Target, UPF0102 protein CD630_12710: MNNKEKGDFGEKVAVNYLLSKGAKILEKNYRLKIGEIDIIAKMEDEIIFVEVKSRSNIKFGYPCESVSFKKRKKIIGVASYYIIKNNLNNTPIRFDVIEVYLLEKRINHIMNAF

Starting minibinder: MRRRRRRELIVTVSSDGDGLKKRIRIENDDGSYLRIVYSRRREIFHVKYRDEEKEVRSEEELARFIEENL

The predicted pose of the binder on its target:
């Protein structure tokens, strides 16, 4: 499975996970010219901007590398535009990371990751 | 001397009481912040960070301003 296939599958897994937790999926692969957000969802009256990290193997047990500062700026920029254009007045927001471990078939959902 | 490699950004969203303007504040770990004010009437984003200030109309320019200045 190449990196694109791992990413696409990981995002499908993350979507299904969020649905199982009662989330409503608002957008998948929301793209602007300068960045994208993997999943935008609503859960318990919050809007959640989700970055999905797919991994083949957790056995090498690295500490979760945070989303890079450059990537966080891109995500925040895209999210800011989304919030404004969709009139999400006074709606709480948060940024989450979902790590998908493909071989172990596990998910690590890191809420308020940044 | 503390480590300064890891930077945090805090995002705060608010609206003026009549909903005509929306504000987003993105705060850096040094206390500086980027301010976005969107005017629904004018359909313009007013963006400011330190000495940089301008009006932008497109999603691309908004996100680029954020990326380049934070």
């Amino acid at each position: 499975m190449n990196n694109k296939e791992k990413g696409d599958f990981g995002e499908k897994v993350a979507v299904n996970y969020l649905l199982s937790k009662g989330a409503k999926i608002l957008e998948k692969n929301y793209r602007l010219k300068i960045g994208e957000i993997d999943i935008i969802a609503k859960m318990e009256d919050e809007i959640i901007f989700v970055e999905v990290k797919s991994r083949s193997n957790i056995k090498f047990g690295y500490p979760c590398e945070s989303v890079s500062f450059k990537k966080r700026k891109k995500i925040i920029g895209v999210a800011s535009y989304y919030i404004i254009k969709n009139n999400l007045n006074n709606t709480p927001i948060r940024f989450d990371v979902i790590e998908v471990y493909l071989l172990e078939k596990r998910i690590n959902h890191i809420m308020n990751a940044f | 001397m503390r480590r300064r490699r890891r930077r945090e950004l805090i995002v705060t969203v608010s609206s003026d009481g009549d909903g005509l303007k929306k504000r987003i504040r993105i705060e850096n770990d040094d206390g500086s912040y980027l301010r976005i004010v969107y005017s629904r009437r004018r359909e313009i984003f007013h963006v400011k960070y330190r000495d940089e200030e301008k009006e932008v109309r497109s999603e691309e320019e908004l996100a680029r301003f954020i990326e380049e200045n934070l």

Nothing here comes from an assay: all structures and effects on binding are model predictions.

## Trial 1: N28L

Against the starting design, N28L likely loses on binding. The swap replaces a polar amide with a hydrophobic side chain in the binder's second strand. Neither version settles reliably on the target, so the comparison is uncertain and no contact can explain it. The starting sequence remains the working design.

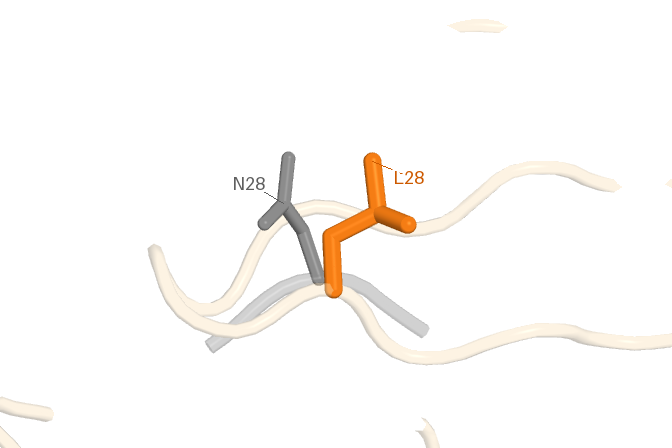
N28L, with the old binder overlaid on the new pose, the old side chain gray and the new one orange; target residues, otherwise blue, are too distant to appear. In every panel, a dashed line is a polar contact in that particular model; the description keeps to bonds found in a majority of the models.

## Trial 2: K22Q

The K22Q variant is predicted to bind the target better. With lysine at this second-strand position, the binder has no dependable placement. Gln22 rests against the target's Ile84 and hydrogen-bonds to Asn89 and the backbone of Leu88. A neutral amide can both donate and accept hydrogen bonds, which may help it anchor the binder at this target loop. K22Q enters the working design.

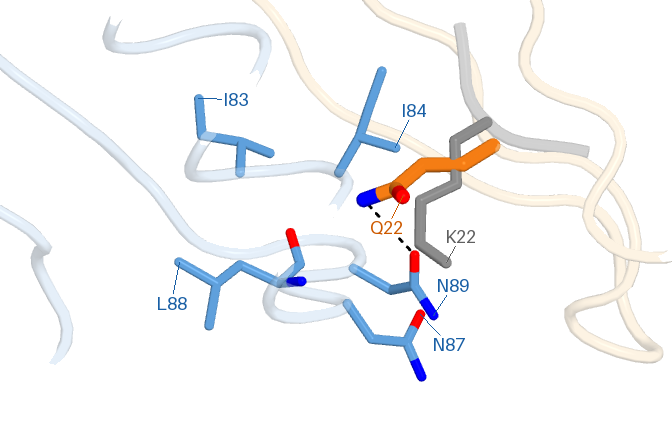
K22Q beside target residues Ile84, Leu88 and Asn89.

## Trial 3: F45Y

With F45Y introduced, the binder's predicted affinity falls. Phe45, in the fourth strand, lies against Tyr81 and Ile84 of a target helix. With tyrosine, the complex no longer has a trustworthy pose. The added hydroxyl may be hard to accommodate in a snug, largely nonpolar site. Phe45 stays.

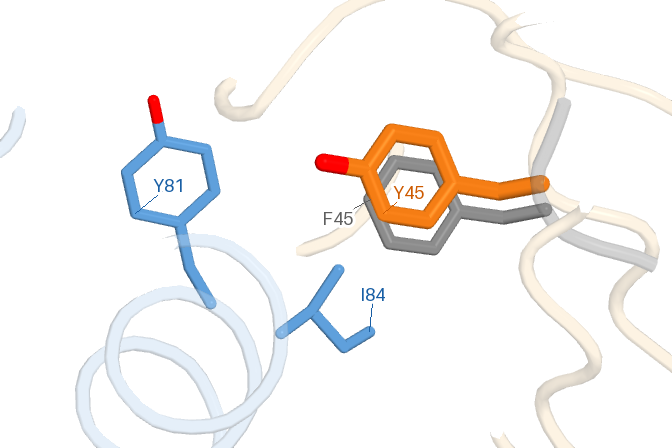
F45Y with the target's Tyr81 and Ile84.

## Trial 4: A63V

The computed verdict on A63V is a gain. Ala63, on the binder's helix, touches the target's Ile34. Valine keeps that contact and also reaches the target's Gly77. Glycine leaves an opening on a helix surface, and the extra methyl groups plausibly help fill it. A63V is carried forward.

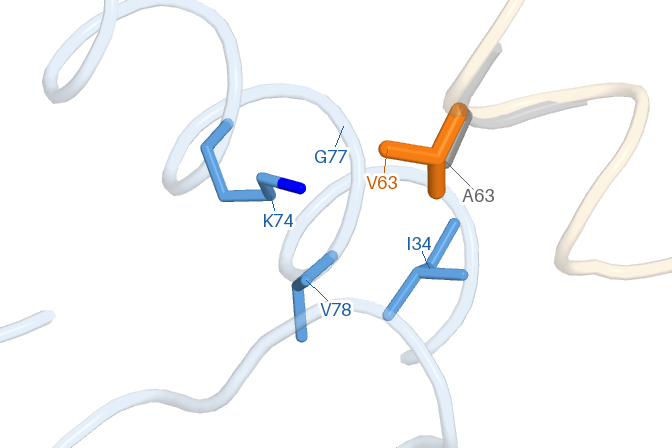
A63V near target residues Ile34 and Gly77.

## Trial 5: R7L

The R7L variant's predicted grip on the target is looser than before. Arg7, in the binder's N-terminal loop, leans on the target's Phe69 and makes a backbone hydrogen bond to Arg72. Leucine contacts the target's Ile76 instead.

Elsewhere, the binder's Leu9 parts from the target's Phe69, its Val11 parts from Ile76, and its Glu67 loses a backbone hydrogen bond to Lys73. Leucine may draw the loop into an arrangement that costs more than the new contact returns. The swap is dropped.

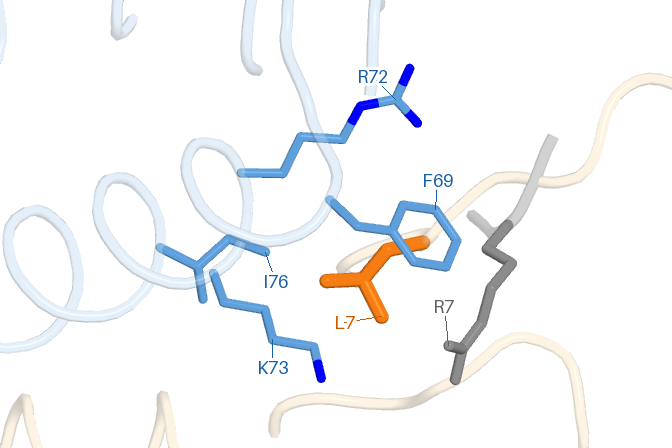
R7L among the target's Phe69, Arg72, Lys73 and Ile76.

## Trial 6: R40L

Against the working design, R40L likely loses heavily on binding. From a binder loop, Arg40 hydrogen-bonds to the backbone of the target's Ile84 and both touches and hydrogen-bonds to Asn87. Leucine holds no lasting contact. The end of this target helix appears to need arginine's reach and hydrogen-bond donors, which leucine lacks. Arg40 is retained.

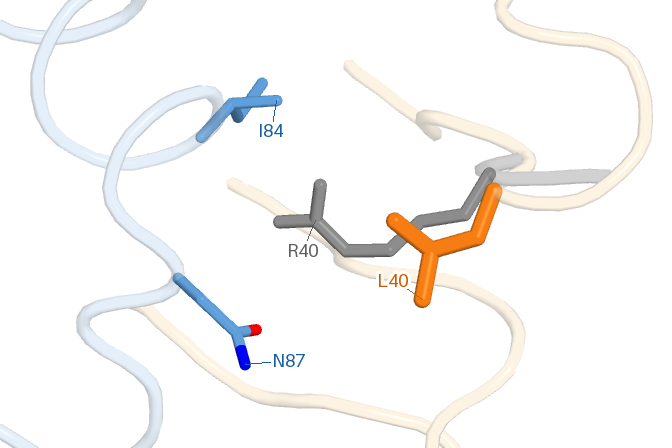
R40L with target residues Ile84 and Asn87.

## Trial 7: H46D+E67V

The H46D+E67V variant is expected to bind the target better. Position 46, in the binder's fourth strand, makes no persistent contact as either residue. On the binder's helix, Glu67 touches and forms a salt bridge with the target's Lys74, and makes a backbone hydrogen bond to Lys73. Val67 gives up the salt bridge, keeps the hydrogen bond and nestles against both lysines, whose hydrocarbon stems can suit a nonpolar partner.

The binder's Glu60 also gains a salt bridge with the target's Lys33. Neither swap is tested alone, so the credit cannot be divided. Both join the working design.

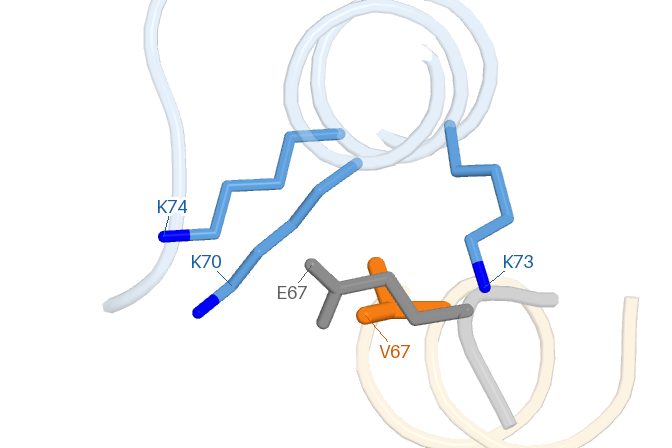
E67V near the target's Lys70, Lys73 and Lys74.

## Trial 8: V13Q

With V13Q introduced, predicted affinity holds steady. Val13, in the binder's first strand, sits against the target's Ile83. Glutamine exchanges this for hydrogen bonds to the backbones of the target's Leu88 and Thr91. The polar bonds may roughly repay the lost hydrophobic contact and the cost of shedding water. Val13 stays.

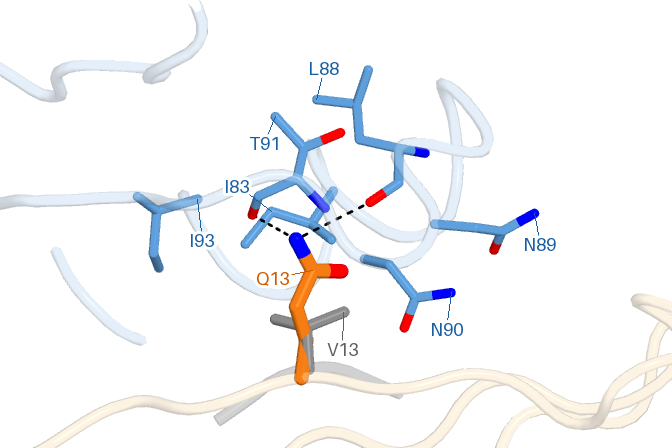
V13Q with target residues Ile83, Leu88 and Thr91.

## Trial 9: F45W

For F45W, the prediction is a large loss. The binder's Trp45 meets the same target residues as phenylalanine, Tyr81 and Ile84, so the contacts alone do not explain the drop. Taken with the tyrosine result, it suggests a site that fits a plain phenyl ring and has little tolerance for anything larger or more polar. The working design keeps Phe45.

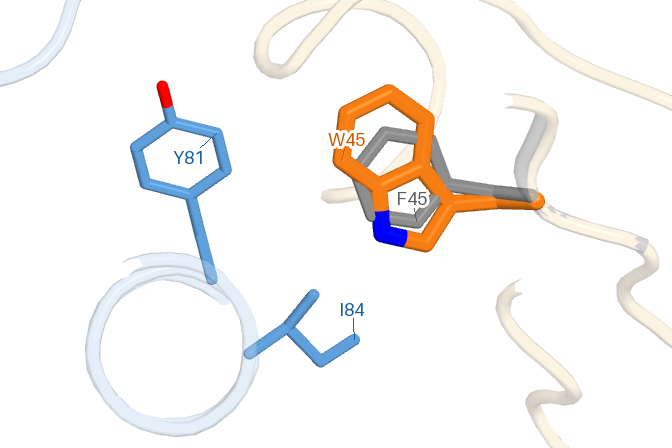
F45W beside the target's Tyr81 and Ile84.

## Trial 10: L62F

The L62F variant's modelled grip is about as tight as before. Leu62, on the binder's helix, touches the target's Tyr81. Phenylalanine extends to Ser80 and Ile84 as well, while the binder's Arg64 comes against the target's Ile34. The broader footprint brings no clear benefit, perhaps because fitting the ring has a cost of its own. Leu62 remains.

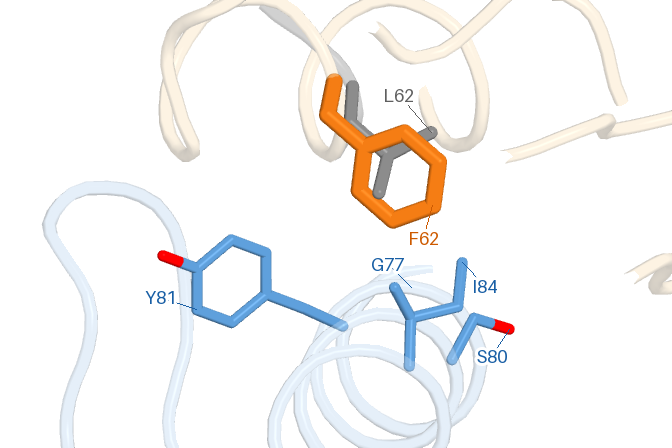
L62F with target residues Ser80, Tyr81 and Ile84.

## Trial 11: L70I

Against the working design, L70I likely ties on binding. The binder's last residue rests on the target's Lys73 in either form. The two isomers offer similar nonpolar surface, and the position of the branch seems to matter little at the end of the chain. The swap is not adopted.

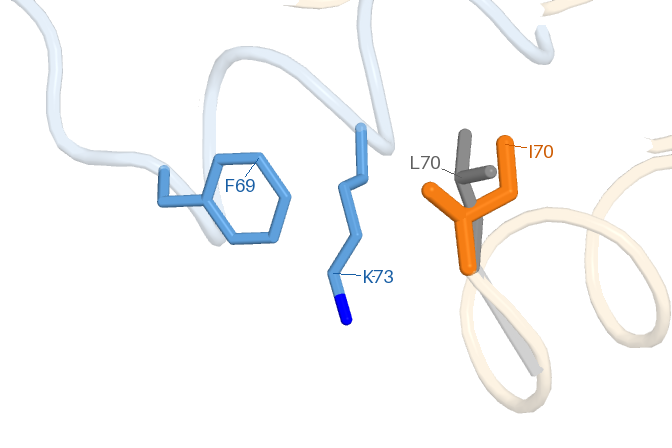
L70I near the target's Phe69 and Lys73.

## Trial 12: R6K+E59I

The R6K+E59I variant is predicted to bind the target far worse. In the binder's N-terminal loop, Arg6 hydrogen-bonds to the backbone of the target's Ala113, whereas lysine finds no stable partner. On the binder's helix, Ile59 touches the target's Leu32 and Tyr81 just as glutamate does.

Nearby, the binder's Glu60 loses its salt bridge to the target's Lys33, and its Leu62 lifts off Tyr81. A released loop, a shifted helix or both could be responsible, and the trial does not separate them. Both swaps are discarded.

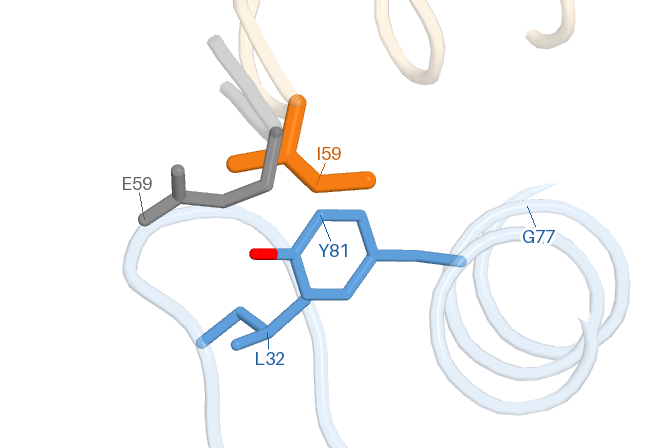
E59I with target residues Leu32, Gly77 and Tyr81.

## Trial 13: L9V

With L9V introduced, computed affinity rises. Leu9, in the loop before the binder's first strand, touches the target's Phe69 and Ile76, and valine keeps only Ile76. The binder's Arg7 leaves the target's Phe69 and Arg72 to lie against and hydrogen-bond with Asn112. Its Glu8 gains a salt bridge with the target's Arg72, while its Val67 loses the backbone hydrogen bond to Lys73.

The shorter side chain may let the whole loop settle more favorably toward the target's C-terminus. L9V is carried forward.

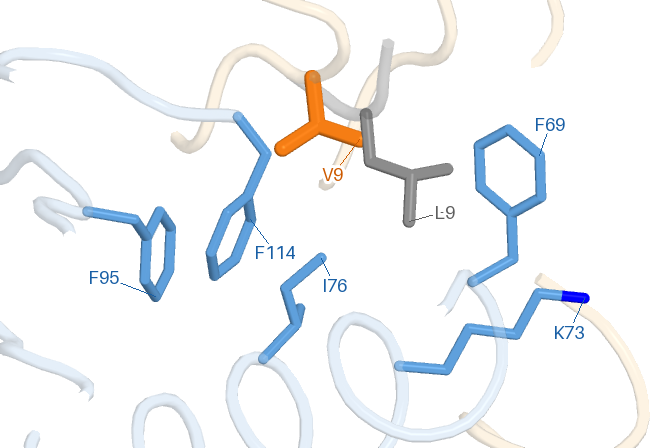
L9V among the target's Phe69, Ile76, Phe95 and Phe114.

## Trial 14: S15A

The computed effect of S15A is neutral. Serine and alanine at this position in the binder's first strand both touch the target's Asn89. The hydroxyl makes no evident hydrogen bond to the target, which may be why removing it changes little. Ser15 stays.

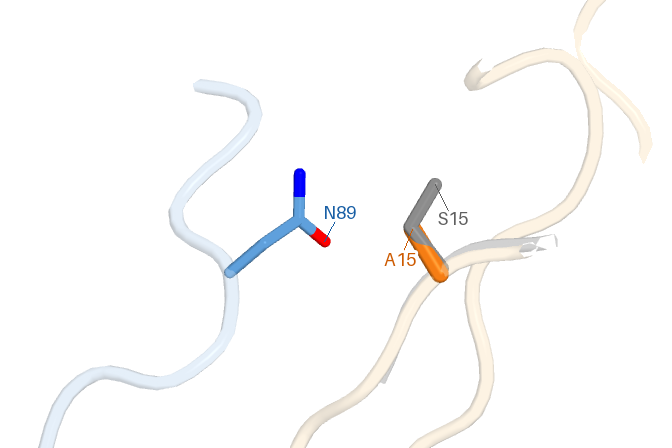
S15A beside the target's Asn89.

## Trial 15: R7G

The R7G variant's predicted grip is tighter than before. At this stage the binder's Arg7 forms a salt bridge with the target's Glu46, hydrogen-bonds to the Ile93 backbone, and both touches and hydrogen-bonds to Asn112. Glycine merely grazes the target's Arg72 and Phe114. The binder's Glu8 also loses its salt bridge to Arg72, but its Val9 gains contact with the target's Phe95.

The lost contacts alone would suggest the opposite result. Glycine may give the loop the freedom to seat Val9 better, something leucine, tried here in an earlier background, would not provide. R7G enters the working design.

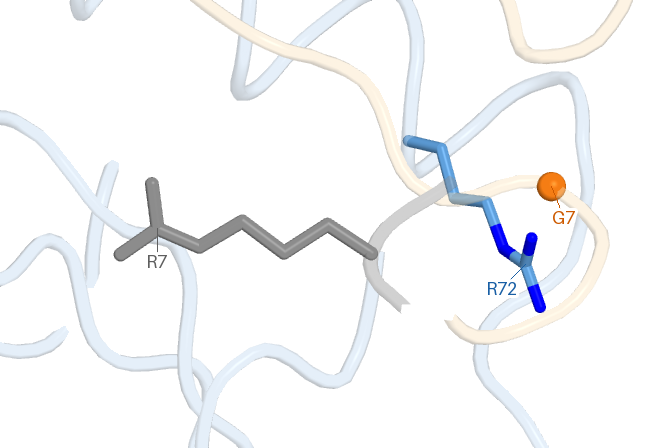
R7G near the target's Arg72, with the old binder overlaid on the new pose.

## Trial 16: I26F

Against the working design, I26F likely loses on binding. Ile26, in the binder's second strand, meets the target's Ile76, and phenylalanine also reaches Ser80 and Phe95. However, the binder's Val9 leaves Ile76 and Phe95 for the target's Phe114. The ring appears to crowd its neighbor out of a hydrophobic patch that is already well filled. Ile26 is retained.

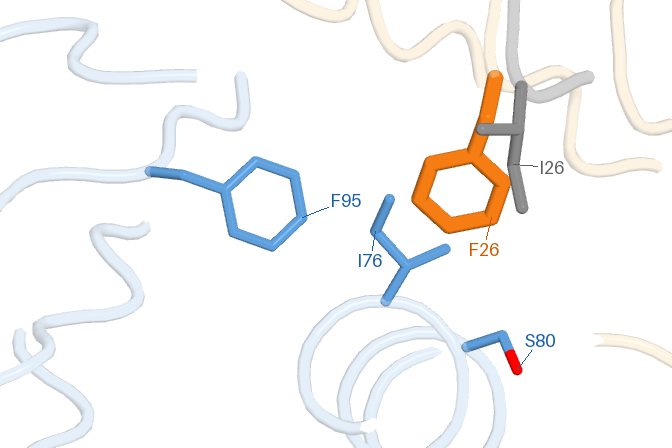
I26F with target residues Ile76, Ser80 and Phe95.

## Trial 17: E8Q

The E8Q variant is expected to bind about the same. Glu8, in the binder's N-terminal loop, lies against the target's Phe114. Glutamine preserves this and adds a hydrogen bond to the backbone of the target's Asn112. With the Arg72 salt bridge already gone, the charge seems dispensable, and the new bond may only replace one to water. Glu8 remains.

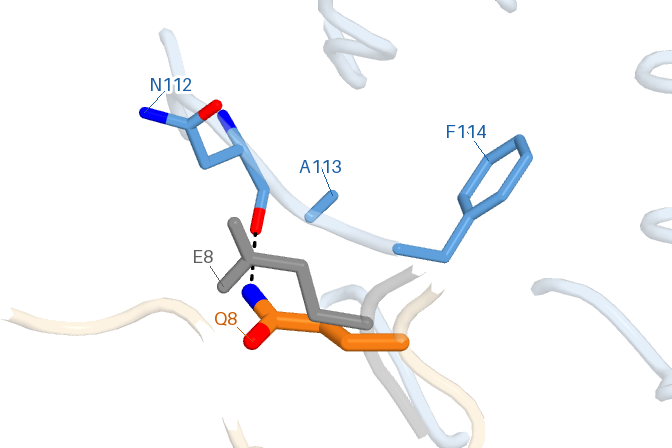
E8Q beside the target's Asn112, Ala113 and Phe114.

## Trial 18: L62F+V67Y

With L62F+V67Y introduced, predicted affinity falls. Both positions are on the binder's helix. Phe62 again spreads from the target's Tyr81 to Ser80 and Ile84, and Tyr67 adds the target's Lys70 to valine's contacts with Lys73 and Lys74. The added contacts do not account for a loss. L62F alone is roughly neutral in an earlier background, which hints at the tyrosine or the combined bulk without proving either. Neither swap is kept.

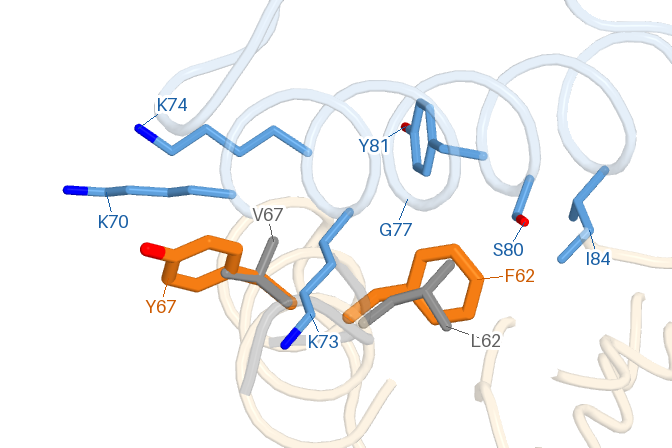
L62F+V67Y with target residues Lys70, Lys73, Lys74, Ser80, Tyr81 and Ile84.

## Trial 19: K21Y

For K21Y, the modelled result is neutral. Neither lysine nor tyrosine at this position in the binder's second strand maintains contact with the target. Although it adjoins the binder's Gln22, neighboring strand residues usually point to opposite faces, which could explain the indifference. Lys21 stays.

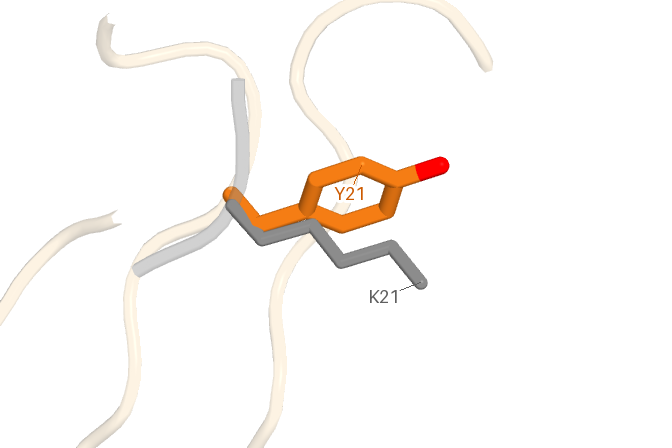
K21Y, with no target residue near enough to be drawn.

## What the predictions favor

The best design carries R7G+L9V+K22Q+H46D+A63V+E67V. It is predicted to bind far better than the starting design and has a confidently modelled interface.

Final minibinder: MRRRRRGEVIVTVSSDGDGLKQRIRIENDDGSYLRIVYSRRREIFDVKYRDEEKEVRSEEELVRFIVENL

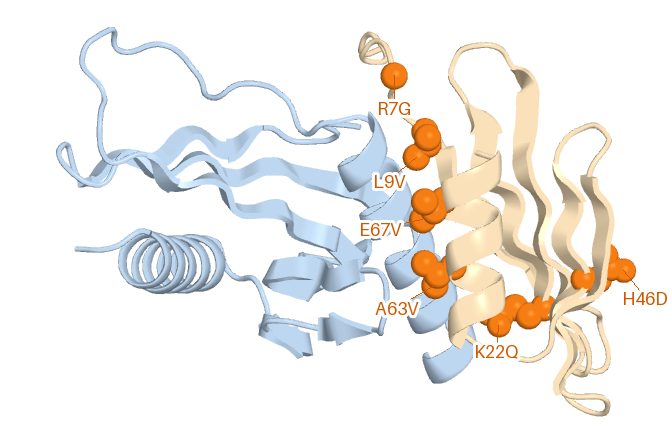
The final complex, with the target pale blue, the binder pale orange and the side chains that differ from the start as orange spheres.

The predictions favor closely fitted nonpolar side chains along the target helix running from Arg72 to Ile84. The binder's Val9 and Ile26 share the target's Ile76, while its Val9 and Val11 cover Phe95. Its Val13 and Ile24 meet the target's Ile83, and its Phe45 sits on Tyr81 and Ile84, where phenylalanine is preferred to either larger aromatic. On the binder's helix, Val63 and Ile66 cover the target's Gly77, Leu62 meets Tyr81, and Val67 lies against Lys73 and Lys74.

At the end of that target helix and in the following loop, the predictions favor long, hydrogen-bonding side chains: the binder's Arg40 for the target's Ile84 backbone and Asn87, and its Gln22 for the Leu88 backbone and Asn89. In the binder's N-terminal loop they favor glycine at 7 and valine at 9, with Arg2, Arg5 and Glu8 lying along the target's C-terminus. Binder positions 8, 13, 15, 21, 62 and 70 each tolerate the single swap tried there.

The changes to avoid in the binder are tyrosine or tryptophan at 45, leucine at 7 or 40, phenylalanine at 26, and the pairs R6K+E59I and L62F+V67Y. Extra contacts are not enough to improve predicted binding to this target, and a smaller residue can do better when it appears to let its neighbors settle.